Interviewer: The target is the ribonuclease VapC from a Gammaproteobacteria bacterium: MAPIGVPVEASLAIANRRSDGNSVANLLVDTGFLVALYRRNDELHQSALRFLQGNREGLITVAPVIVEACHFLAIEARMHLLQWITREGLTVFEIPQAVYSKLAALMEKYRNLDCDLADVALLWLAAESRQRRILTVDERDFSTYRLPDRKRLELVEWMSADGSGERR

The starting minibinder is: PDWALYSFPEQVQLVTRYIEYFRERGGLSPALRALIEDAEELLDAILSGDDDDDDGDATMAREKRQLASFLDEFEREAQQ

Here is the predicted structure of the unmutated complex.
């Protein structure tokens, strides 16, 4: 038992939430899921909580998603979201300078969806991390996007009222 | 750790993990079993969203205090 490093000890106490045999983060997360999770009066709040309660996989996202989520959260919830990130409940990737030309190309490719920076940044992260599973509220748009190998993103079921999570 | 400083979603997840840990470990004393059942009842209430509350912030603040209290007790039991 380590009497020092209490926040690290708490993270280790829940370490069994990560995927055994892979140690990499496995689920992409969009703005809508984060807002549902941290805003109590969101219509999907209970669904997001139920999913997090049972989740054993890592959660990854991009910095633009965090900025967008904060626009929809009150100050207290923003502070909690940032603290969750510092405790590694959510891994946030930065966008390297060199990547922005790829993001512009993605926006041009999908201009008919009026996609936002957060959307194309998530597509980039999916390709770079080779993760295809995503937690999103925008099933229509994310069903349309394609990865460089022409595969589809896999939309993880989390929005059902009972949290059963049936796959499609 | 000061569990009251953790966010509501984190507290829900942590209480769930402690319950799973104790049930998997086995050897539940009557006192620990009662504690687990009380925590499960709180989680059911939280996840159902049946509170027709006129102040969701006040309800969440109360639930956060309850979850933090369970985490304090679970941490103590885990160190036994």
């Amino acid at each position: 038992m380590a009497p020092i490093g209490v926040p690290v000890e708490a993270s280790l106490a829940i370490a069994n939430r990560r995927s055994d045999g892979n140690s990499v983060a496995n689920l992409l997360v969009d703005t809508g899921f984060l807002v549902a999770l941290y805003r109590r009066n969101d219509e999907l709040h209970q669904s997001a909580l139920r999913f997090l309660q049972g989740n054993r996989e890592g959660l990854i996202t991009v910095a633009p998603v965090i900025v967008e989520a904060c626009h929809f959260l009150a100050i207290e919830a923003r502070m909690h979201l940032l603290q969750w990130i510092t405790r590694e409940g959510l891994t946030v990737f930065e966008i390297p300078q060199a990547v922005y030309s790829k993001l512009a190309a993605l926006m041009e490719k999908y201009r008919n969806l009026d996609c936002d920076l957060a959307d194309v940044a998530l597509l980039w992260l999916a390709a770079e991390s080779r993760q295809r599973r995503i937690l999103t509220v925008d099933e229509r748009d994310f069903s349309t996007y394609r990865l460089p190998d022409r595969k589809r993103l896999e939309l993880v079921e989390w929005m059902s009222a009972d949290g059963s999570g049936e796959r499609r | 750790p000061d569990w009251a400083l953790y966010s509501f979603p984190e507290q829900v997840q942590l209480v769930t993990r402690y319950i799973e840990y104790f049930r998997e470990r086995g050897g539940l004393s009557p006192a620990l079993r009662a504690l687990i059942e009380d925590a499960e009842e709180l989680l059911d209430a939280i996840l159902s969203g049946d509170d027709d509350d006129d102040d969701g912030d006040a309800t969440m603040a109360r639930e956060k205090r309850q979850l933090a209290s369970f985490l304090d007790e679970f941490e103590r039991e885990a160190q036994q």

Designer: Every structure and every change in binding described here is computed, not measured.

Interviewer: The first step replaces binder residues, P1->V and M60->D. Tighter, looser or the same?

Designer: About the same, by prediction. M60, in helix 3, rests against the target's R40. Aspartate keeps that contact and adds a salt bridge and a backbone hydrogen bond, yet no benefit shows. Position 1 has no steady contact either way. The starting design remains the current lead.

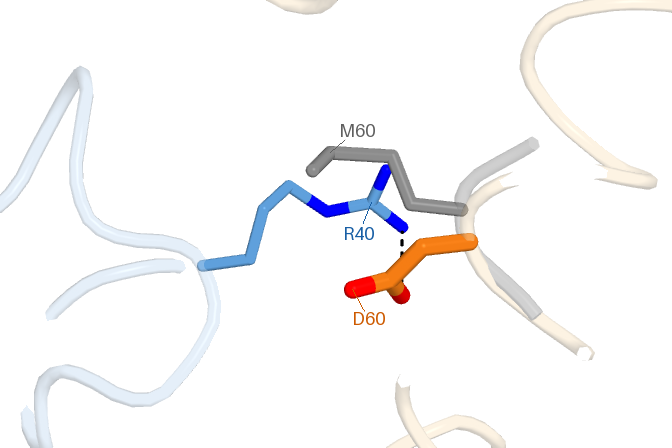
M60->D beside the target's R40, with the old side chain gray, the new one orange and target residues blue. Only one of the repeated predictions is pictured each time, with dashes for its possible hydrogen bonds; the text follows the consensus of the predictions, so the two can differ.

Interviewer: Are P1->V, Y6->F and Y18->F worth making?

Designer: Not for binding; no real change is expected, so none is kept. In the opening loop, phenylalanine lies against the target's R87 as tyrosine does, suggesting that the hydroxyl is dispensable. Positions 1 and 18 make no lasting contact before or after.

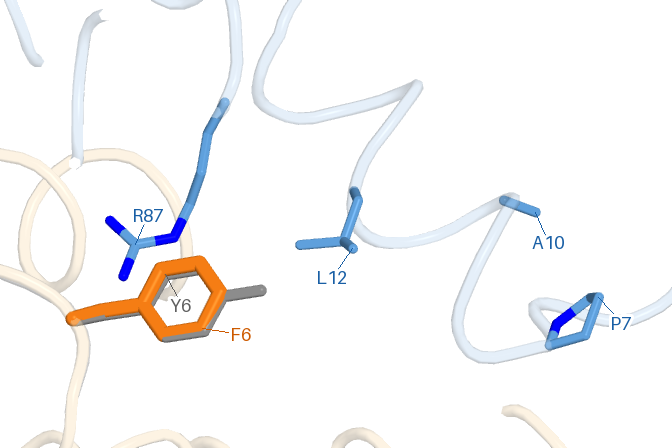
Y6->F with the target's P7, A10, L12 and R87.

Interviewer: Should I worry that P9->D and E20->Q might wreck binding?

Designer: Yes, predicted binding worsens sharply, and both are dropped. In helix 1, P9 nestles against the target's L37, Y38 and L49, while E20 forms a salt bridge with its R56. The variant cannot be placed reliably, so its contacts are unknown. A charge on that hydrophobic patch is plausibly costly, but the lost charge at 20 may contribute.

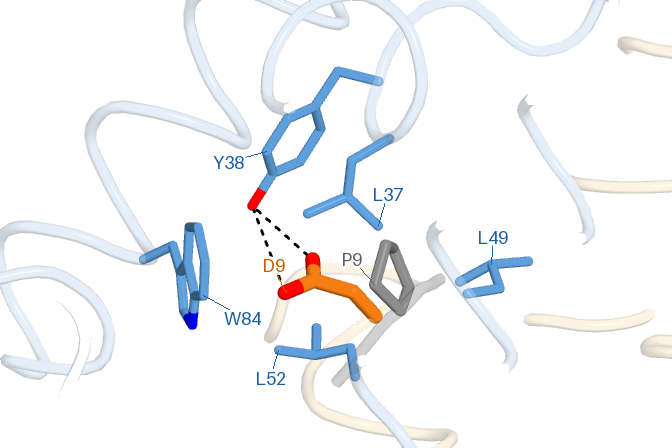
P9->D with the target's L37, Y38, L49, L52 and W84.

Interviewer: Will the target be bound less tightly after E10->K and Q79->R?

Designer: Yes, far less tightly in the prediction, so the current lead stands. E10, in helix 1, lies against the target's W84 and pairs with its R87, whereas Q79 has no steady partner. No trustworthy binding arrangement emerges. I suspect lysine, which would bring a positive charge toward that arginine.

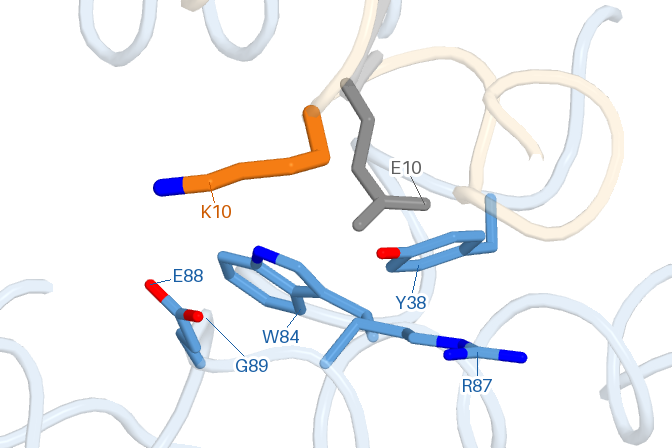
E10->K with the target's Y38, W84, R87, E88 and G89.

Interviewer: What is your verdict on P1->E, P9->E and Q79->E?

Designer: Predicted to be much looser, and discarded. Positions 1 and 79 stay clear of the target. E9 still meets its L37, Y38 and L49, but the binder shifts. The binder's S7 loses its hold on Y38, and its R17 loses a hydrogen bond to the target's Q53 backbone. New contacts from binder V12 and I46 do not compensate. That hydrophobic patch probably tolerates a carboxylate poorly.

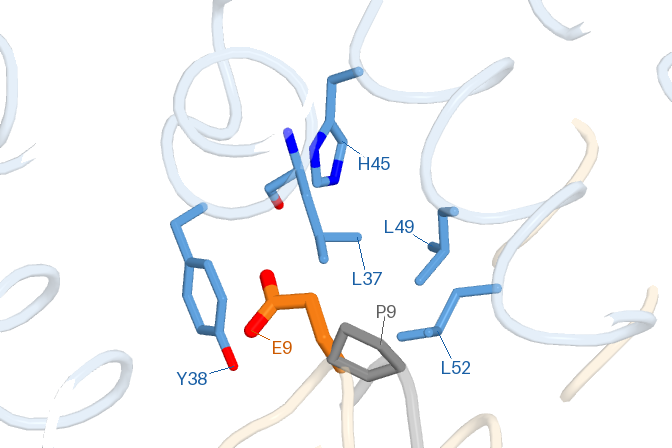
P9->E with the target's L37, Y38, H45, L49 and L52.

Interviewer: I'm thinking about P1->N, E10->I and T16->H. Worth it?

Designer: Probably not; predicted binding falls steeply, and we keep none. Isoleucine preserves contact with the target's W84 but cannot form the R87 salt bridge. Histidine, also in helix 1, still touches the target's Q53 but loses threonine's hydrogen bond. Either loss could matter. N1 only grazes the target's V8, and a new hydrogen bond from binder Y6 to R87 brings no rescue.

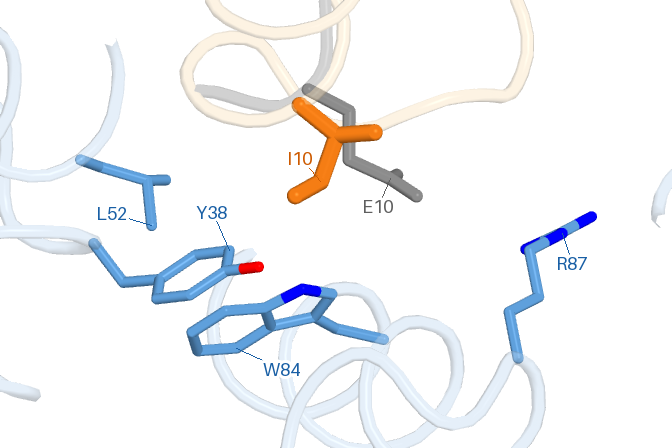
E10->I with the target's Y38, L52, W84 and R87.

Interviewer: Could E10->Q and L14->M damage binding?

Designer: Yes, a large loss is predicted, so both are set aside. Glutamine resembles glutamate in shape and still lies on the target's W84, but the salt bridge to R87 disappears and the binder shifts. Position 14 has no steady contact with either side chain, which points toward the missing charge without isolating it.

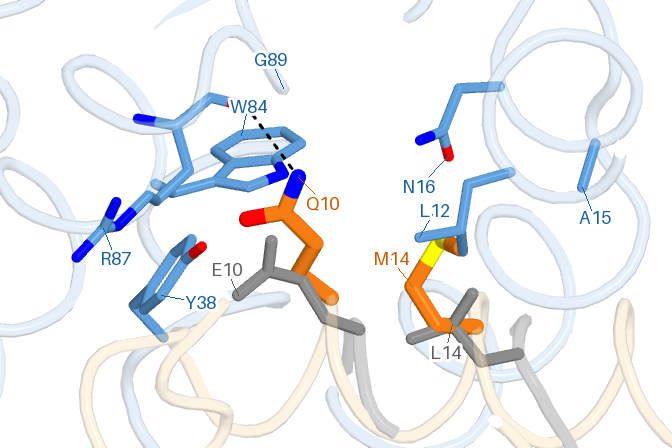
E10->Q and L14->M with the target's L12, A15, N16, Y38, W84, R87 and G89.

Interviewer: Is the target held less tightly after L5->E, Y18->F and G56->L?

Designer: No, more tightly, according to the prediction, and this becomes the current lead. G56, in helix 3, hardly reaches the target's R40, whereas leucine settles against R40 and N41. It adds contact surface and generally suits a helix better than glycine. E5 only brushes the target's H80 and R87, and F18 its S11 and I14. Leucine makes the clearest new contact, though the gain belongs to the three together.

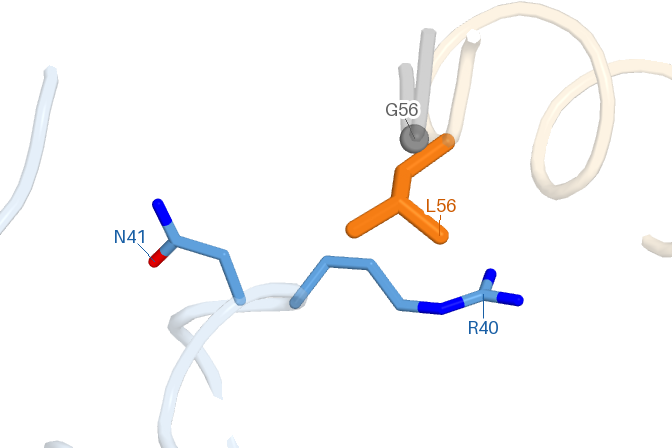
G56->L with the target's R40 and N41.

Interviewer: F18->N and L56->V: tighter, looser or the same?

Designer: About the same in the model, so F18 and L56 stay. The shorter valine touches the target's R40 but not N41, and asparagine gives up the faint contacts at 18. Binder V12 also leaves the target's Q53, and binder E24 loses its salt bridge to the target's R17. None of these contacts appears essential.

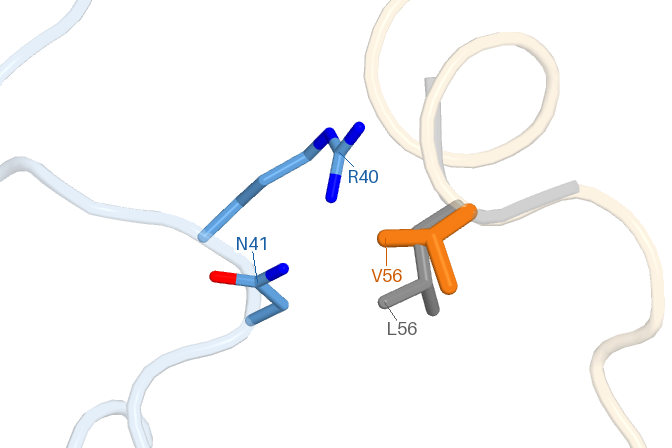
L56->V with the target's R40 and N41.

Interviewer: Would G49->D and E63->H be worthwhile?

Designer: Not for binding; little change is expected, and neither is adopted. Loop position 49 skims the target's Q46 either way. Histidine in helix 3 loses E63's salt bridge with the target's R40, while binder S48 gains a backbone hydrogen bond to Q46. The bridge may be expendable, or the changes may offset each other.

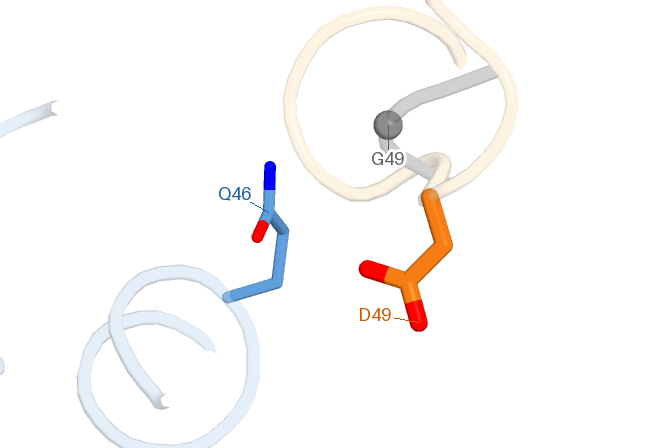
G49->D beside the target's Q46.

Interviewer: Should I be concerned about P9->A, L14->F and E20->Q?

Designer: Yes, binding is predicted to worsen, so the current lead holds. Alanine keeps contact with the target's L37 but loses Y38 and L49, presumably because it covers less surface than proline's ring. Q20 trades the salt bridge with the target's R56 for a hydrogen bond. F14 touches the target's A15, as L14 does in the current lead. Added contacts from binder P1, W3 and R17 do not make up the difference.

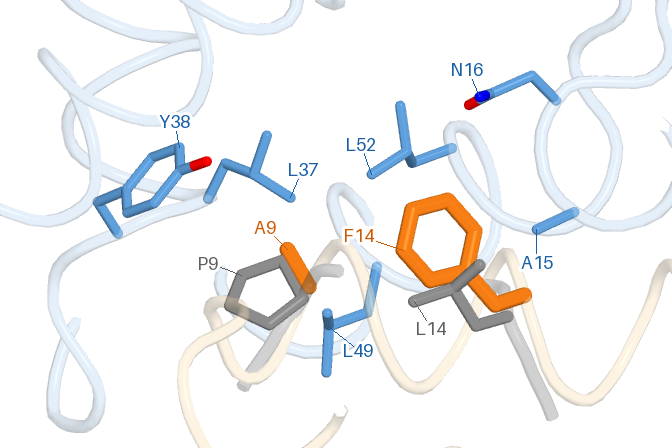
P9->A and L14->F with the target's A15, N16, L37, Y38, L49 and L52.

Interviewer: Will binding be weaker after S7->K, F8->Y and E75->Y?

Designer: Yes, much weaker by prediction, and all are rejected. S7, just before helix 1, hydrogen-bonds to the target's Y38 and fits against Y38 and H80. F8 lies on its L49, and E75 scarcely reaches its V8 and S11. The variant has no dependable placement, so I can only guess that lysine is too long for serine's niche.

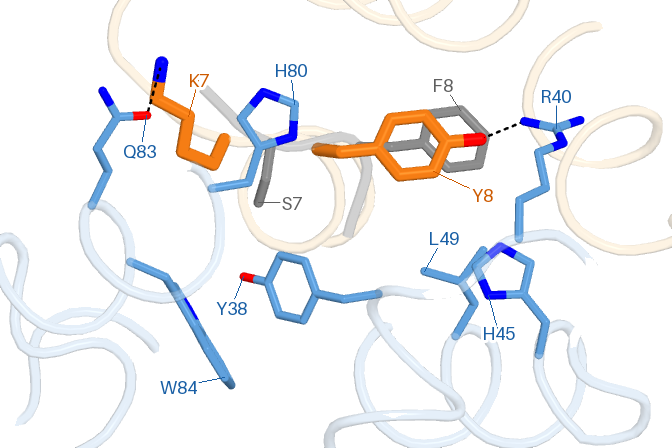
S7->K and F8->Y with the target's Y38, R40, H45, L49, H80, Q83 and W84.

Interviewer: Your verdict on S7->R, P9->V and Q79->N?

Designer: Far looser, as computed, and none is retained. Again the complex is too uncertain for new contacts to be read. Q79 only brushes the start of the target chain, whereas S7 and P9 both engage its Y38. Arginine may crowd that spot, and valine, though hydrophobic, lacks proline's backbone constraint. Their effects cannot be separated.

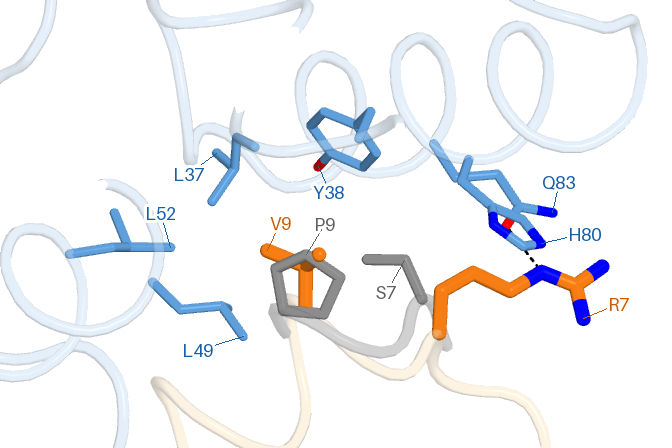
P9->V and S7->R with the target's L37, Y38, L49, L52, H80 and Q83.

Interviewer: How about Y6->F, L14->A and D52->P? Worth it?

Designer: Probably, yes. A gain in binding is predicted, making this the current lead. F6 keeps the contact with the target's R87, A14 keeps that with its A15, and loop position 52 stays off the interface. Elsewhere, binder P1 and W3 settle on the target's L12 and A15, and D50 pairs with its R40, while V12 leaves Q53. Y6->F was in an earlier neutral step, so perhaps the smaller alanine or a stiffer loop helps. The contacts do not settle it.

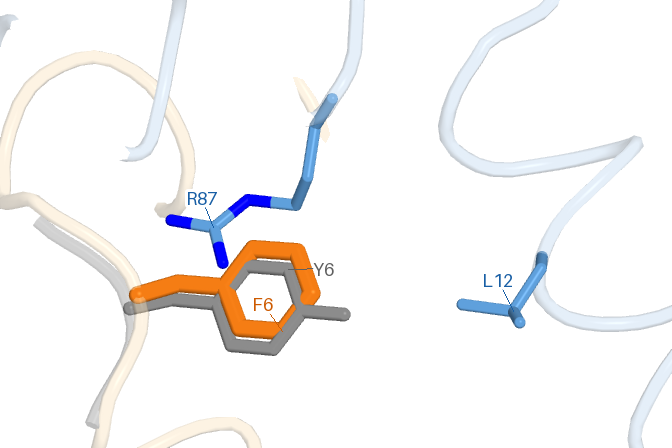
Y6->F with the target's L12 and R87.

Interviewer: I'm worried F6->L and E10->Q might hurt binding. Should I be?

Designer: Yes, predicted binding drops, and both are left behind. Leucine still leans on the target's R87, and glutamine on its W84, but the salt bridge to R87 is gone. That again implicates the charge at 10, although losing the aromatic ring at 6 could also count.

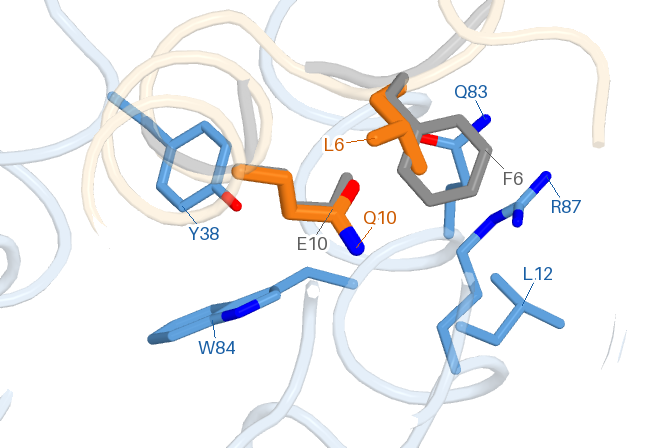
E10->Q and F6->L with the target's L12, Y38, Q83, W84 and R87.

Interviewer: Will the target be bound less tightly after F8->L and S48->N?

Designer: No, the model has it bound more tightly, and this is now the current lead. F8 lies against the target's R40 and L49, while leucine merely grazes H45 and L49. In helix 2, N48 makes a hydrogen bond to the target's R50 that serine does not. Binder I46 gains a backbone hydrogen bond to the target's Q46, and V12 and L47 meet its Q53, though D50 loses its bridge to R40. The smaller leucine may let helix 2 seat better, or asparagine may draw it in.

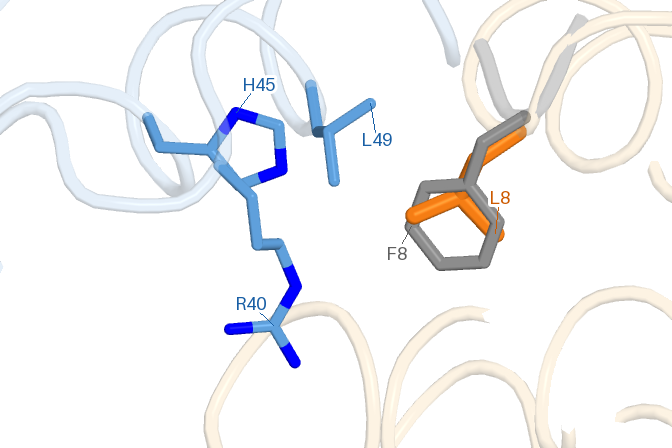
F8->L with the target's R40, H45 and L49.

Interviewer: Give me a verdict on E10->Q, F18->Y and L43->P.

Designer: Much looser in the prediction, so none carries forward. Q10 keeps the target's W84 but loses R87. Either ring at 18 rests on the target's I14. P43 makes firmer contact with its Q53 than leucine does, but proline could distort helix 2. Binder Q13 and R17 also lose hydrogen bonds to the target's backbone, and A14 leaves its A15, so the disturbance spreads along helix 1.

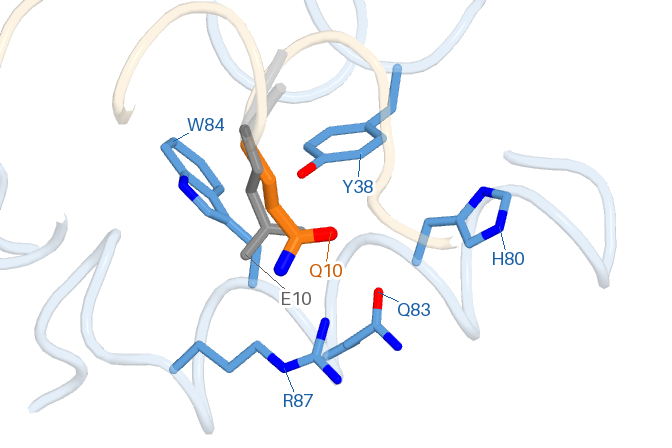
E10->Q with the target's Y38, H80, Q83, W84 and R87.

Interviewer: Is it worth trying E5->Q, E10->I and E20->T?

Designer: Probably not; a large fall in binding is predicted, and the current lead stays. I10 touches the target's V8 and W84, but the salt bridges to its R87 and R56 both vanish, with T20 making no steady contact. Q5 remains peripheral. The binder shifts, and its P1, W3 and A14 come away from the target's L12 and A15. Hydrophobic contact seems a poor substitute for those charge pairs.

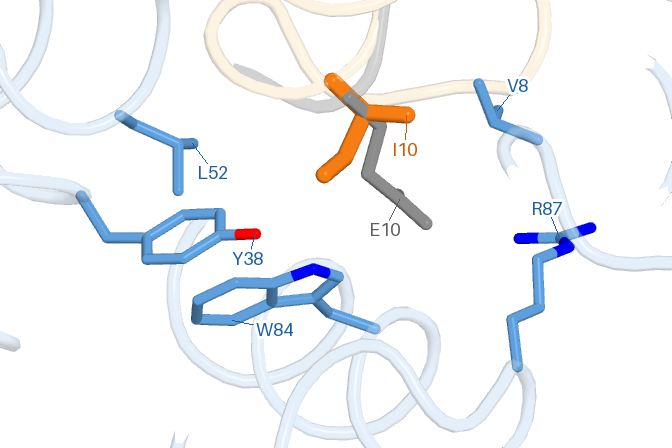
E10->I with the target's V8, Y38, L52, W84 and R87.

Interviewer: Which design comes out best overall?

Designer: The current lead, carrying L5->E, Y6->F, F8->L, L14->A, Y18->F, S48->N, D52->P and G56->L. Its modelled interface is confident, and it is predicted to bind far better than the start: PDWAEFSLPEQVQAVTRFIEYFRERGGLSPALRALIEDAEELLDAILNGDDPDDDLDATMAREKRQLASFLDEFEREAQQ

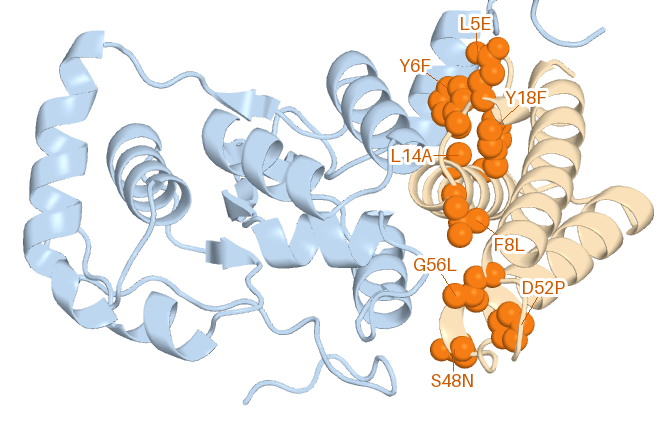
The whole final complex, with the target pale blue, the binder pale orange and side chains that differ from the start as orange spheres.

Interviewer: So what does this target want from a binder?

Designer: The predictions favor keeping the start of helix 1 intact: a small hydrogen-bonding S7 beside the target's Y38 and H80, P9 on its L37, Y38 and L49, and a negative E10 against its W84 and R87. Further along, they favor retaining T16's hydrogen bond to the target's Q53 and E20's salt bridge to its R56. Every step altering any of these lowers predicted binding, though always with other replacements alongside.

Around that core, the predicted gains come with a hydrophobic side chain at binder position 56 against the target's R40, an asparagine at 48 reaching its R50, and smaller side chains at 8 and 14. Extra charge pairing with R40 shows no clear reward. The predictions argue against long positive side chains at 7, acids at 9, and removing or reversing the negative charge at 10.